Mutating a nanobody against a PC4 domain protein

The target is the transcriptional coactivator p15 (PC4) C-terminal domain-containing protein from Roseobacteraceae.

Target sequence, possibly one domain of the protein: MIDLTKNRREVIRVRQREFNGQRIVDVRLFFPGADGEMCPSRKGLSVPLDRATDLADAIRAVTAQENVDDD

Starting nanobody, numbered sequentially along the chain: QVQLVETGGGLVQAGGSLRLSCAASGNISSINIVGWYRQAPGKQRELVAAISSDDSTSYADSVQGRFTISRDNAKNAVYLQMNSLTPEDTAVYFCNAFVNRDGNPASDVDYWGQGTQVTVSS

The predicted pose of the binder on its target:
Amino acid sequence: MIDLTKNRREVIRVRQREFNGQRIVDVRLFFPGADGEMCPSRKGLSVPLDRATDLADAIRAVTAQENVDDD
Amino acid sequence: QVQLVETGGGLVQAGGSLRLSCAASGNISSINIVGWYRQAPGKQRELVAAISSDDSTSYADSVQGRFTISRDNAKNAVYLQMNSLTPEDTAVYFCNAFVNRDGNPASDVDYWGQGTQVTVSS
Repeated sequence: MIDLTKNRREVIRVRQREFNGQRIVDVRLFFPGADGEMCPSRKGLSVPLDRATDLADAIRAVTAQENVDDD
Repeated sequence: QVQLVETGGGLVQAGGSLRLSCAASGNISSINIVGWYRQAPGKQRELVAAISSDDSTSYADSVQGRFTISRDNAKNAVYLQMNSLTPEDTAVYFCNAFVNRDGNPASDVDYWGQGTQVTVSS
């Protein structure tokens, strides 16, 4: 698993998991809980393992854009 | 600016219950994490319960199953329901609000209440 710092307390955690026999990649906001544990929030998404590379490619592609997308 | 005021502390017999309230002057739903901390005499302040902006919660092992943290956005408050109290729960209890606003480099801020005394007699 890989943690990306979001702020002084919260991280974005990227991990591979298994759910109902299916391999997934979960991307989720974690916050510090009691006893030094990092706890999952409800803010995140899971993608099937065979779509995770497509998501990474999409993120890379939009990062390279010179213009921002409108709301 | 967020201001926090704790209420609900007091003296209670072992096995009793108390409900602490943390009233916020700011919008409680925009606060990233609200925590209840406690500090007993001669000990370090410890986190006992936390609630995130999406109502996800965490509890210290020592209070799990006895304490419940909750948020009421309409009343702009966070609560700590404390049941089955023991003398080891005696401490000053503090409310903390952690705020981070994306795009503001100075926005990582902790706000603390004044604390409320909880005393559990045997």

All structures and binding outcomes here are computed predictions, and none is measured in an experiment.

Q: The binder's Ile33, in CDR1, rests against target Arg9, Glu10, Phe31 and Pro32, and its Asn96, in CDR3, hydrogen-bonds to that arginine. With I33W and N96Q, is it predicted to hold on more firmly?

A: No, less firmly, and the starting design remains the baseline. The variant cannot be placed reliably on the target. The larger side chains may crowd the site, but their effects cannot be separated.

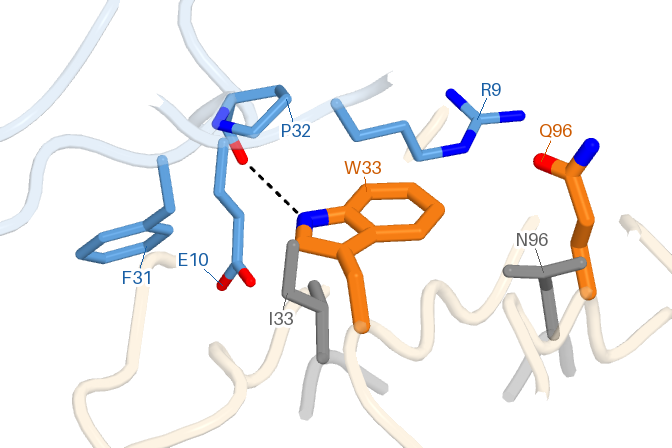
I33W and N96Q, with old side chains gray, new ones orange, and target Arg9, Glu10, Phe31 and Pro32 blue. Only one of the repeated predictions is pictured each time, with dashes for its possible hydrogen bonds; the text goes by what most predictions agree on, which may be fewer bonds.

Q: Binder Ser58, in CDR2, touches target Gly33 and hydrogen-bonds to the backbone of target Ala34. Binder Phe98, in CDR3, lies against target Asn7, Arg8 and Arg9. Is the S58L, F98H variant expected to hold on as well as before?

A: No, it is predicted to hold on less well, in an uncertain position. Losing either serine's hydroxyl or phenylalanine's nonpolar ring could be responsible.

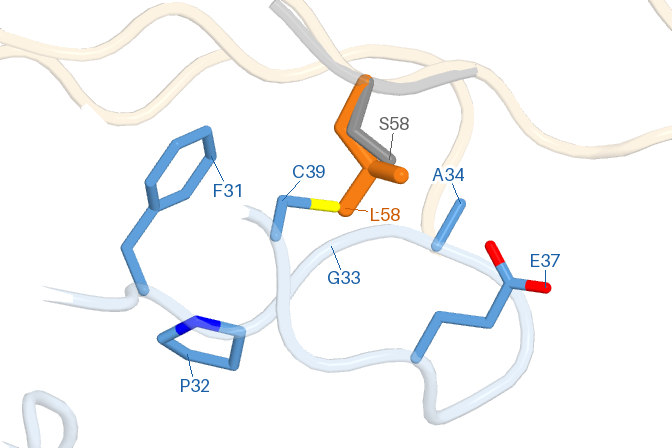
S58L overlaid on the baseline pose, near target Gly33 and Ala34.

Q: Binder Asp54, in CDR2, touches target Arg42 and hydrogen-bonds to the target backbone at Arg42 and Lys43. Is the D54L variant predicted to bind more weakly than the baseline, or more strongly?

A: More weakly, most likely, and no dependable arrangement emerges. Leucine's side chain cannot accept hydrogen bonds, and it probably suits this positively charged loop less well than aspartate's.

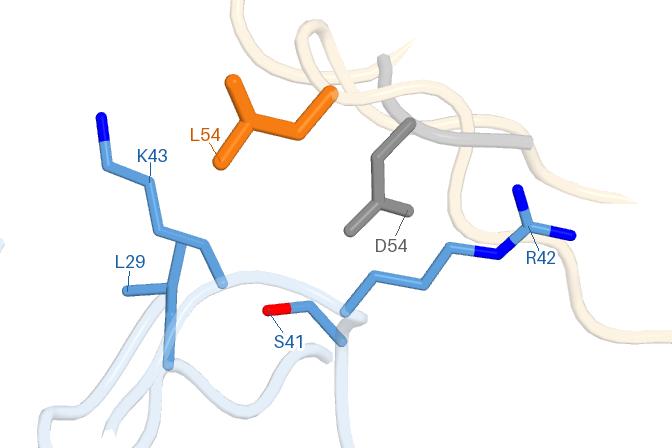
D54L beside target Ser41, Arg42 and Lys43.

Q: I33E puts an acid where the binder's isoleucine meets target Arg9, Glu10, Phe31 and Pro32. Is this neutral for predicted binding?

A: No, it is detrimental. The binding geometry is unresolved, but a negative charge plausibly fits poorly between the target's Glu10 and its nonpolar Phe31 and Pro32.

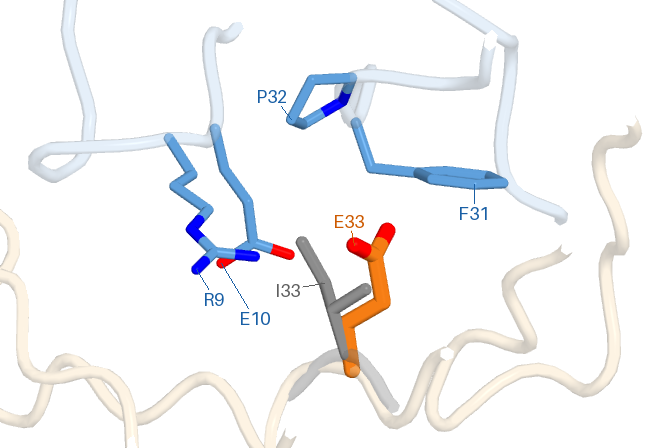
I33E overlaid on the baseline pose, near target Arg9, Glu10, Phe31 and Pro32.

Q: Binder Asn100, in CDR3, touches target Asn7. How does N100S affect the computed favorability of binding?

A: It goes up, and N100S joins the baseline. Serine touches the same target residue, so the contacts do not explain the gain.

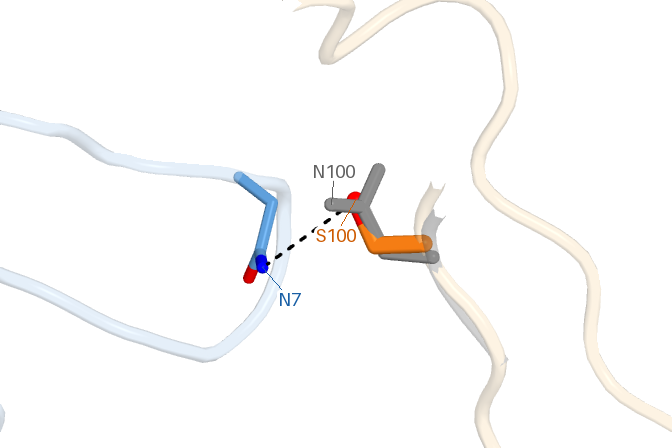
N100S beside target Asn7.

Q: Binder Asp110, in CDR3, forms salt bridges with target Arg8 and Arg9. Is the binder improved by D110K?

A: It appears not; predicted binding worsens greatly, with no reliable fit. Reversing the charge probably turns attraction to the arginines into repulsion.

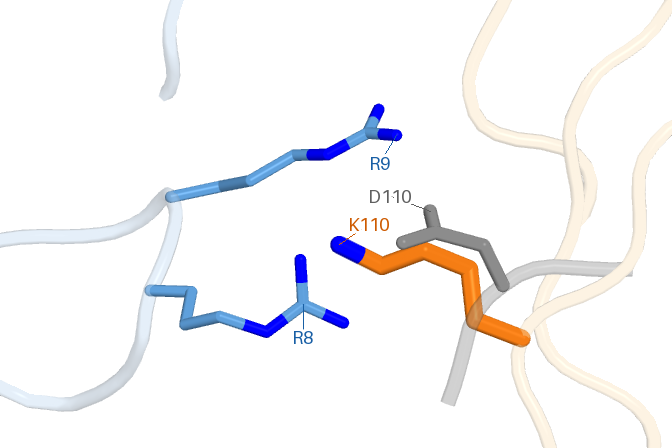
D110K overlaid on the baseline pose, near target Arg8 and Arg9.

Q: Binder Phe98 lies along target Asn7, Arg8 and Arg9. With F98M, is the binder predicted to hold on more firmly?

A: No, far less firmly, and its placement becomes uncertain. Methionine is also hydrophobic, which suggests that this target loop favors the broad, rigid face of a ring over a flexible chain.

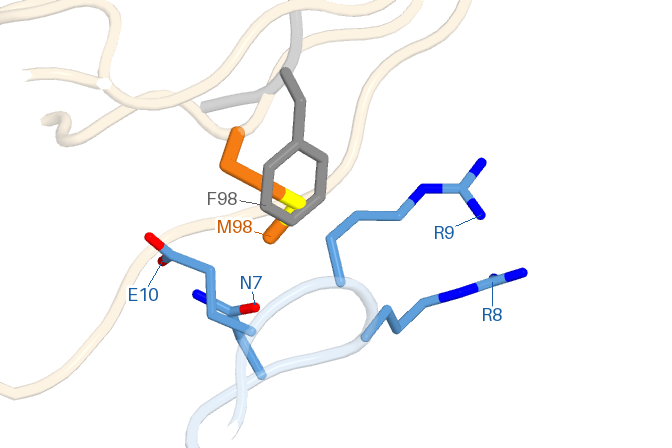
F98M beside target Asn7, Arg8 and Arg9.

Q: Binder Asn32, in CDR1, hydrogen-bonds to target Glu10, while binder Ala50, in CDR2, grazes target Phe31 and Pro32. Is the N32R, A50G variant expected to hold on as well as before?

A: No, its predicted hold is much poorer, with no clear docking position. Arginine might be too long here despite its complementary charge, or glycine might loosen the binder's strand.

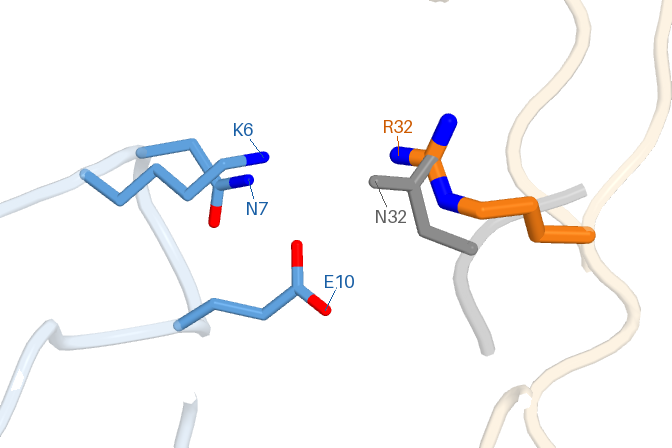
N32R overlaid on the baseline pose, near target Lys6, Asn7 and Glu10.

Q: Binder Asp102, in CDR3, only brushes target Lys6. Is the D102T variant predicted to bind more weakly than the baseline, or more strongly?

A: Probably neither; they are roughly equal, and aspartate stays. Threonine makes no lasting contact with the target, and the marginal one it replaces seems to contribute little.

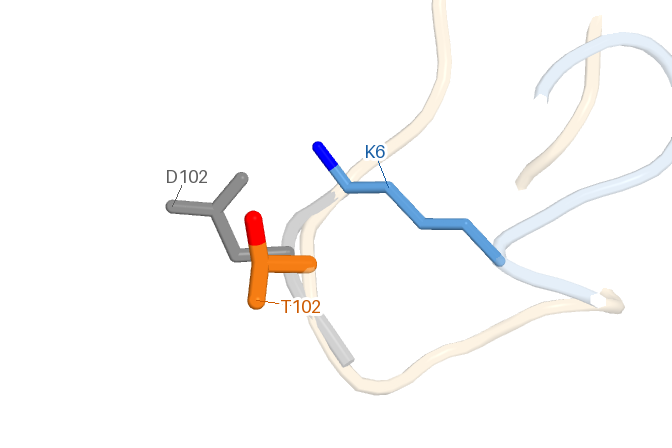
D102T near target Lys6.

Q: A50I enlarges the binder alanine that just reaches target Phe31 and Pro32. Is this neutral for predicted binding?

A: Yes, about neutral, and it is not kept. The new isoleucine meets target Phe31, but binder Ile33 loses touch with target Phe31 and Pro32, so gain and loss may cancel.

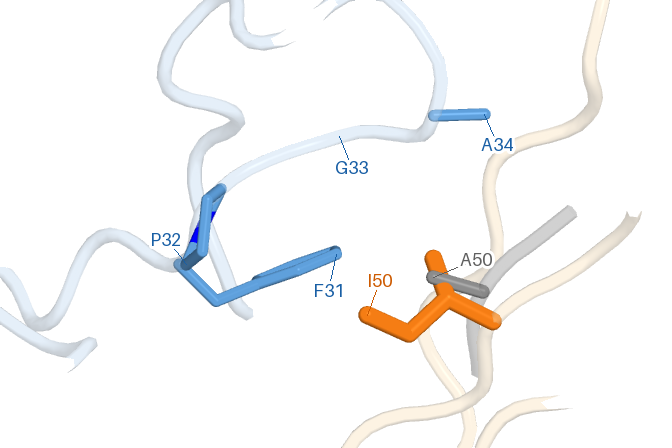
A50I beside target Phe31 and Pro32.

Q: Binder Ser52, in CDR2, sits against target Phe31. How does S52Y affect the computed favorability of binding?

A: It goes up, and S52Y joins N100S in the baseline. Tyrosine spans target Glu10, Phe31, Ser41 and Lys43 and hydrogen-bonds to the glutamate. Its wide ring and polar tip probably outweigh the contact that binder Ile33 loses with target Phe31.

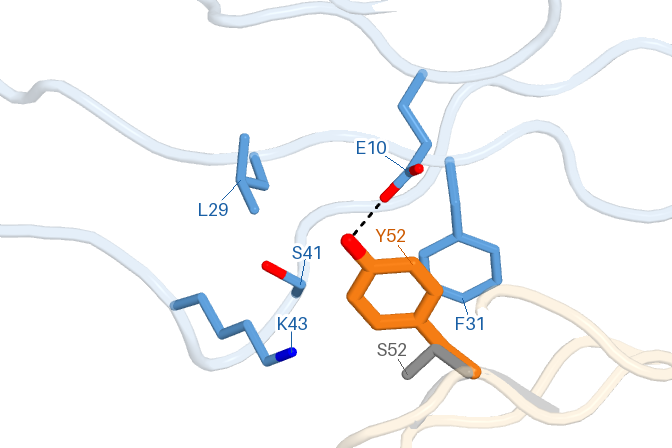
S52Y among target Glu10, Phe31, Ser41 and Lys43.

Q: Binder Asp55, in CDR2, skims target Arg42, and binder Ser58 touches target Gly33 and hydrogen-bonds to the target backbone at Ala34. Is the binder improved by D55Y with S58R?

A: It appears not; predicted binding worsens sharply. The new tyrosine hardly engages target Arg42, and the new arginine trades serine's contacts for one with target Cys39. Binder Tyr52 leaves target Glu10 and bonds to the backbone of target Pro32, which binder Ile33 no longer touches. Binder Asp54 gains contact with target Phe31, but this apparently cannot offset the losses.

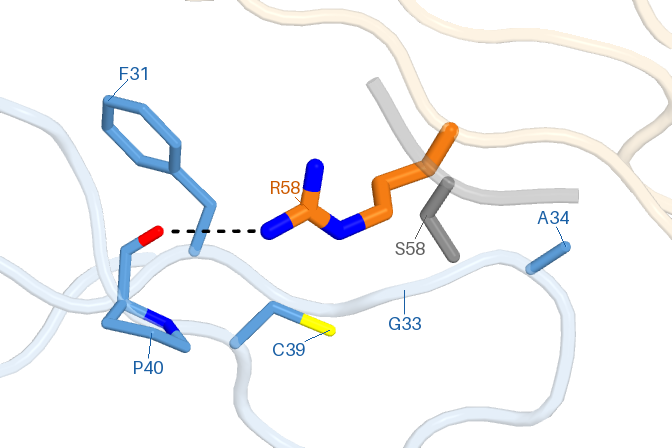
S58R near target Gly33, Ala34 and Cys39.

Q: Binder Ser56, in CDR2, touches target Phe31. With S56M, is the binder predicted to hold on more firmly?

A: No, less firmly. Methionine reaches target Phe31 and Arg42, but binder Tyr52 again exchanges target Glu10 for the backbone of target Pro32, and binder Ile33 loses that proline. Disturbing these neighbors may cost more than the added contact earns.

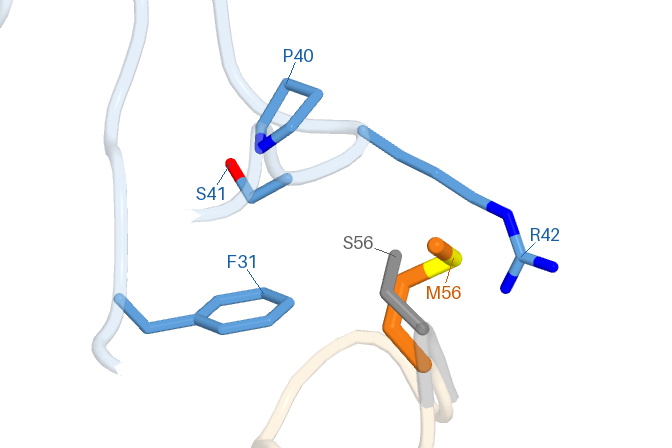
S56M beside target Phe31 and Arg42.

Q: Binder Pro105, in CDR3, has no consistent contact with the target. Is the P105F variant expected to hold on as well as before?

A: No, it is predicted to hold on less well. Phenylalanine reaches target Thr5, Lys6 and Asn7, while binder Tyr52 loses target Lys43. Proline's rigidity may help shape the loop, and new contacts need not compensate for losing it.

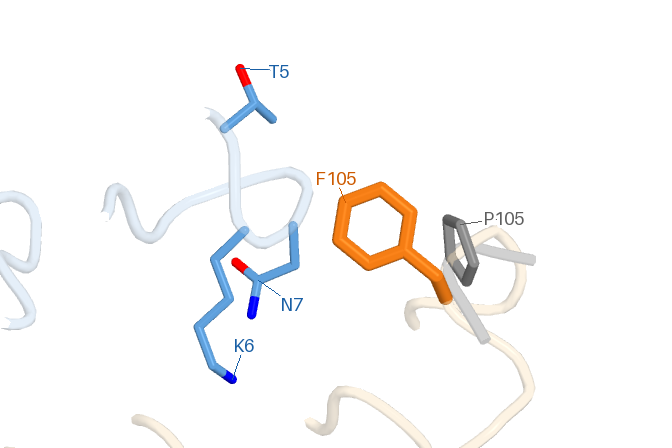
P105F beside target Thr5, Lys6 and Asn7.

Q: Binder Tyr52 bonds to target Glu10 and touches target Phe31, Ser41 and Lys43. Binder Asp108, in CDR3, forms a salt bridge with target Arg8 and hydrogen-bonds to its backbone. Is the Y52G, D108L variant predicted to bind more weakly than the baseline, or more strongly?

A: Much more weakly, most likely, with no trustworthy placement. Glycine removes the ring and leucine removes the charge, so either or both could account for the drop.

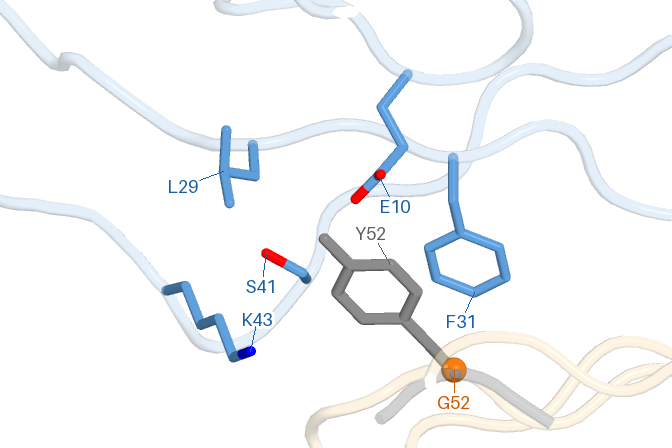
Y52G overlaid on the baseline pose, near target Glu10, Phe31, Ser41 and Lys43.

Q: Binder Tyr59, in CDR2, lightly contacts target Ala34 and Asp35, and binder Asp110 pairs with target Arg8 and Arg9. Is Y59V with D110W neutral for predicted binding?

A: No, it is highly detrimental, and the complex is poorly defined. Loss of the salt bridges would agree with the D110K result, although Y59V may contribute.

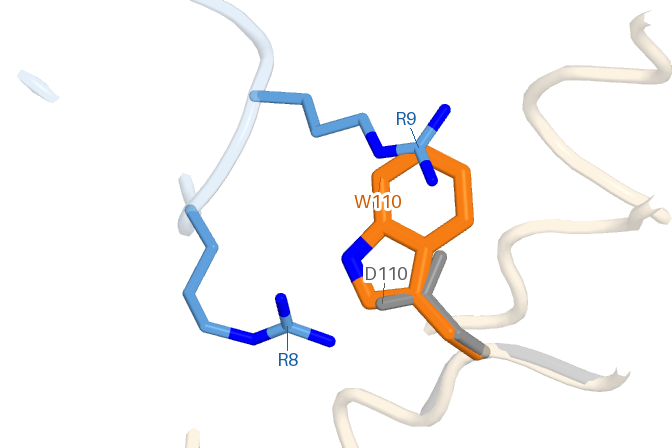
D110W overlaid on the baseline pose, near target Arg8 and Arg9.

Q: Binder Phe98 covers target Asn7, Arg8 and Arg9, and in the current baseline binder Asp102 forms a salt bridge with target Lys6. How do F98S and D102H together affect the computed favorability of binding?

A: It goes down steeply, leaving the binder's position unclear. The earlier single mutations point toward the missing phenylalanine ring, but losing the aspartate's charge could now matter too.

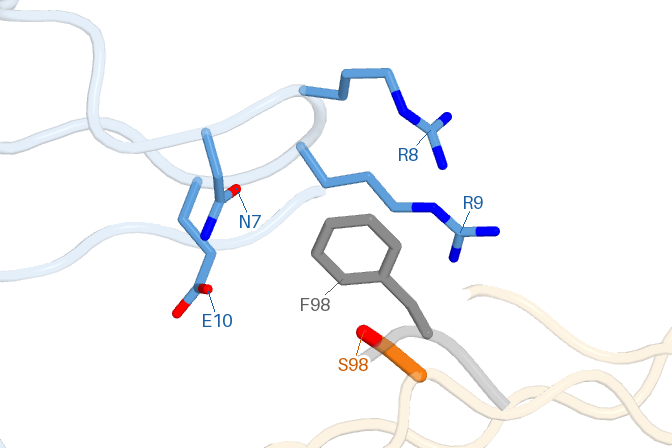
F98S overlaid on the baseline pose, near target Asn7, Arg8 and Arg9.

Q: Binder Asn96 hydrogen-bonds to target Arg9, in the loop that binder Phe98 lies against. Is the binder improved by N96Y with F98G?

A: It appears not; predicted binding is far worse, and no convincing fit emerges. A ring at binder position 96 seemingly cannot stand in for the one at 98, and it may cause crowding of its own.

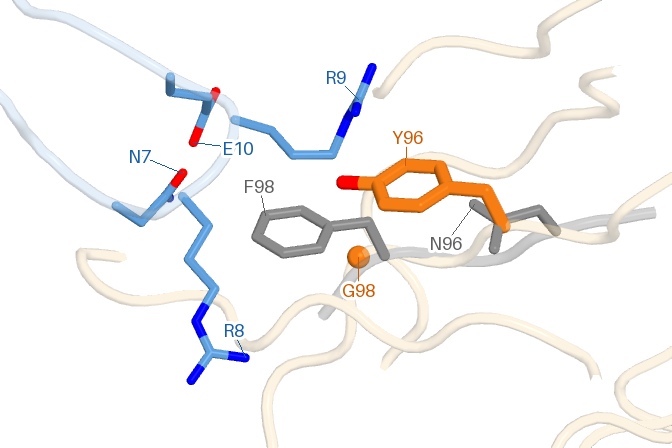
N96Y and F98G near target Asn7, Arg8, Arg9 and Glu10.

Q: Binder Ile33 now touches target Arg9 and Pro32, and binder Ser56 touches target Phe31. With I33L and S56M, is the binder predicted to hold on more firmly?

A: Yes, more firmly, and both are kept. Leucine meets target Phe31 and Pro32, and methionine lies across target Phe31, Ser41 and Arg42. The binder's framework Tyr37 gains a hydrogen bond to target Arg9, and binder Tyr52 keeps its bond to target Glu10. Since S56M alone worsens this same baseline, leucine's different branching may let methionine fit without disturbing its neighbors. I33L is not tested alone, so methionine's share is unknown.

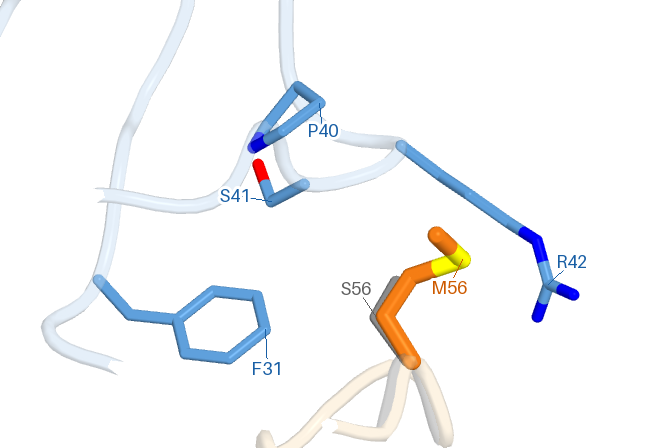
S56M near target Phe31, Ser41 and Arg42.

The best design overall carries I33L, S52Y, S56M and N100S. Its predicted binding is far better than the starting design's, and its interface is modelled with confidence.

Final sequence: QVQLVETGGGLVQAGGSLRLSCAASGNISSINLVGWYRQAPGKQRELVAAIYSDDMTSYADSVQGRFTISRDNAKNAVYLQMNSLTPEDTAVYFCNAFVSRDGNPASDVDYWGQGTQVTVSS

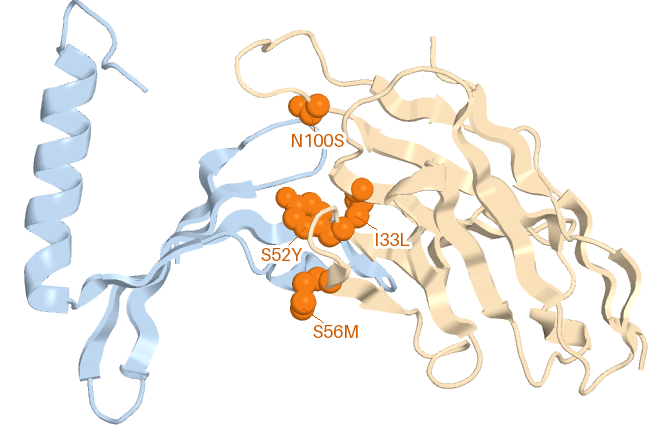
The whole final complex, with the target pale blue, the binder pale orange and side chains that differ from the start as orange spheres.

Along the target's positively charged loop from Lys6 to Arg9, the predictions favor an aromatic ring with acids nearby. Binder Phe98 and Asp110 have the clearest support, since F98M and D110K are each very costly alone. Serine is preferred to asparagine at binder position 100. Binder Asn96 and Asp108 also bond to this loop, though they are changed only alongside other residues.

Around target Phe31 and Pro32, the predictions favor nonpolar side chains that fit together: leucine at binder position 33 paired with methionine at 56, and a tyrosine at 52 whose hydroxyl can reach target Glu10. They also favor binder Asp54 against the target backbone at Arg42 and Lys43 and, less certainly, the small hydrogen-bonding side chains of binder Asn32 and Ser58.

In the binder, the predictions argue against a positive charge at 110, an acid at 33, leucine at 54 and loss of the phenylalanine at 98. They also disfavor added bulk that gains contacts while disturbing those of binder Tyr52, as with P105F or with S56M alone.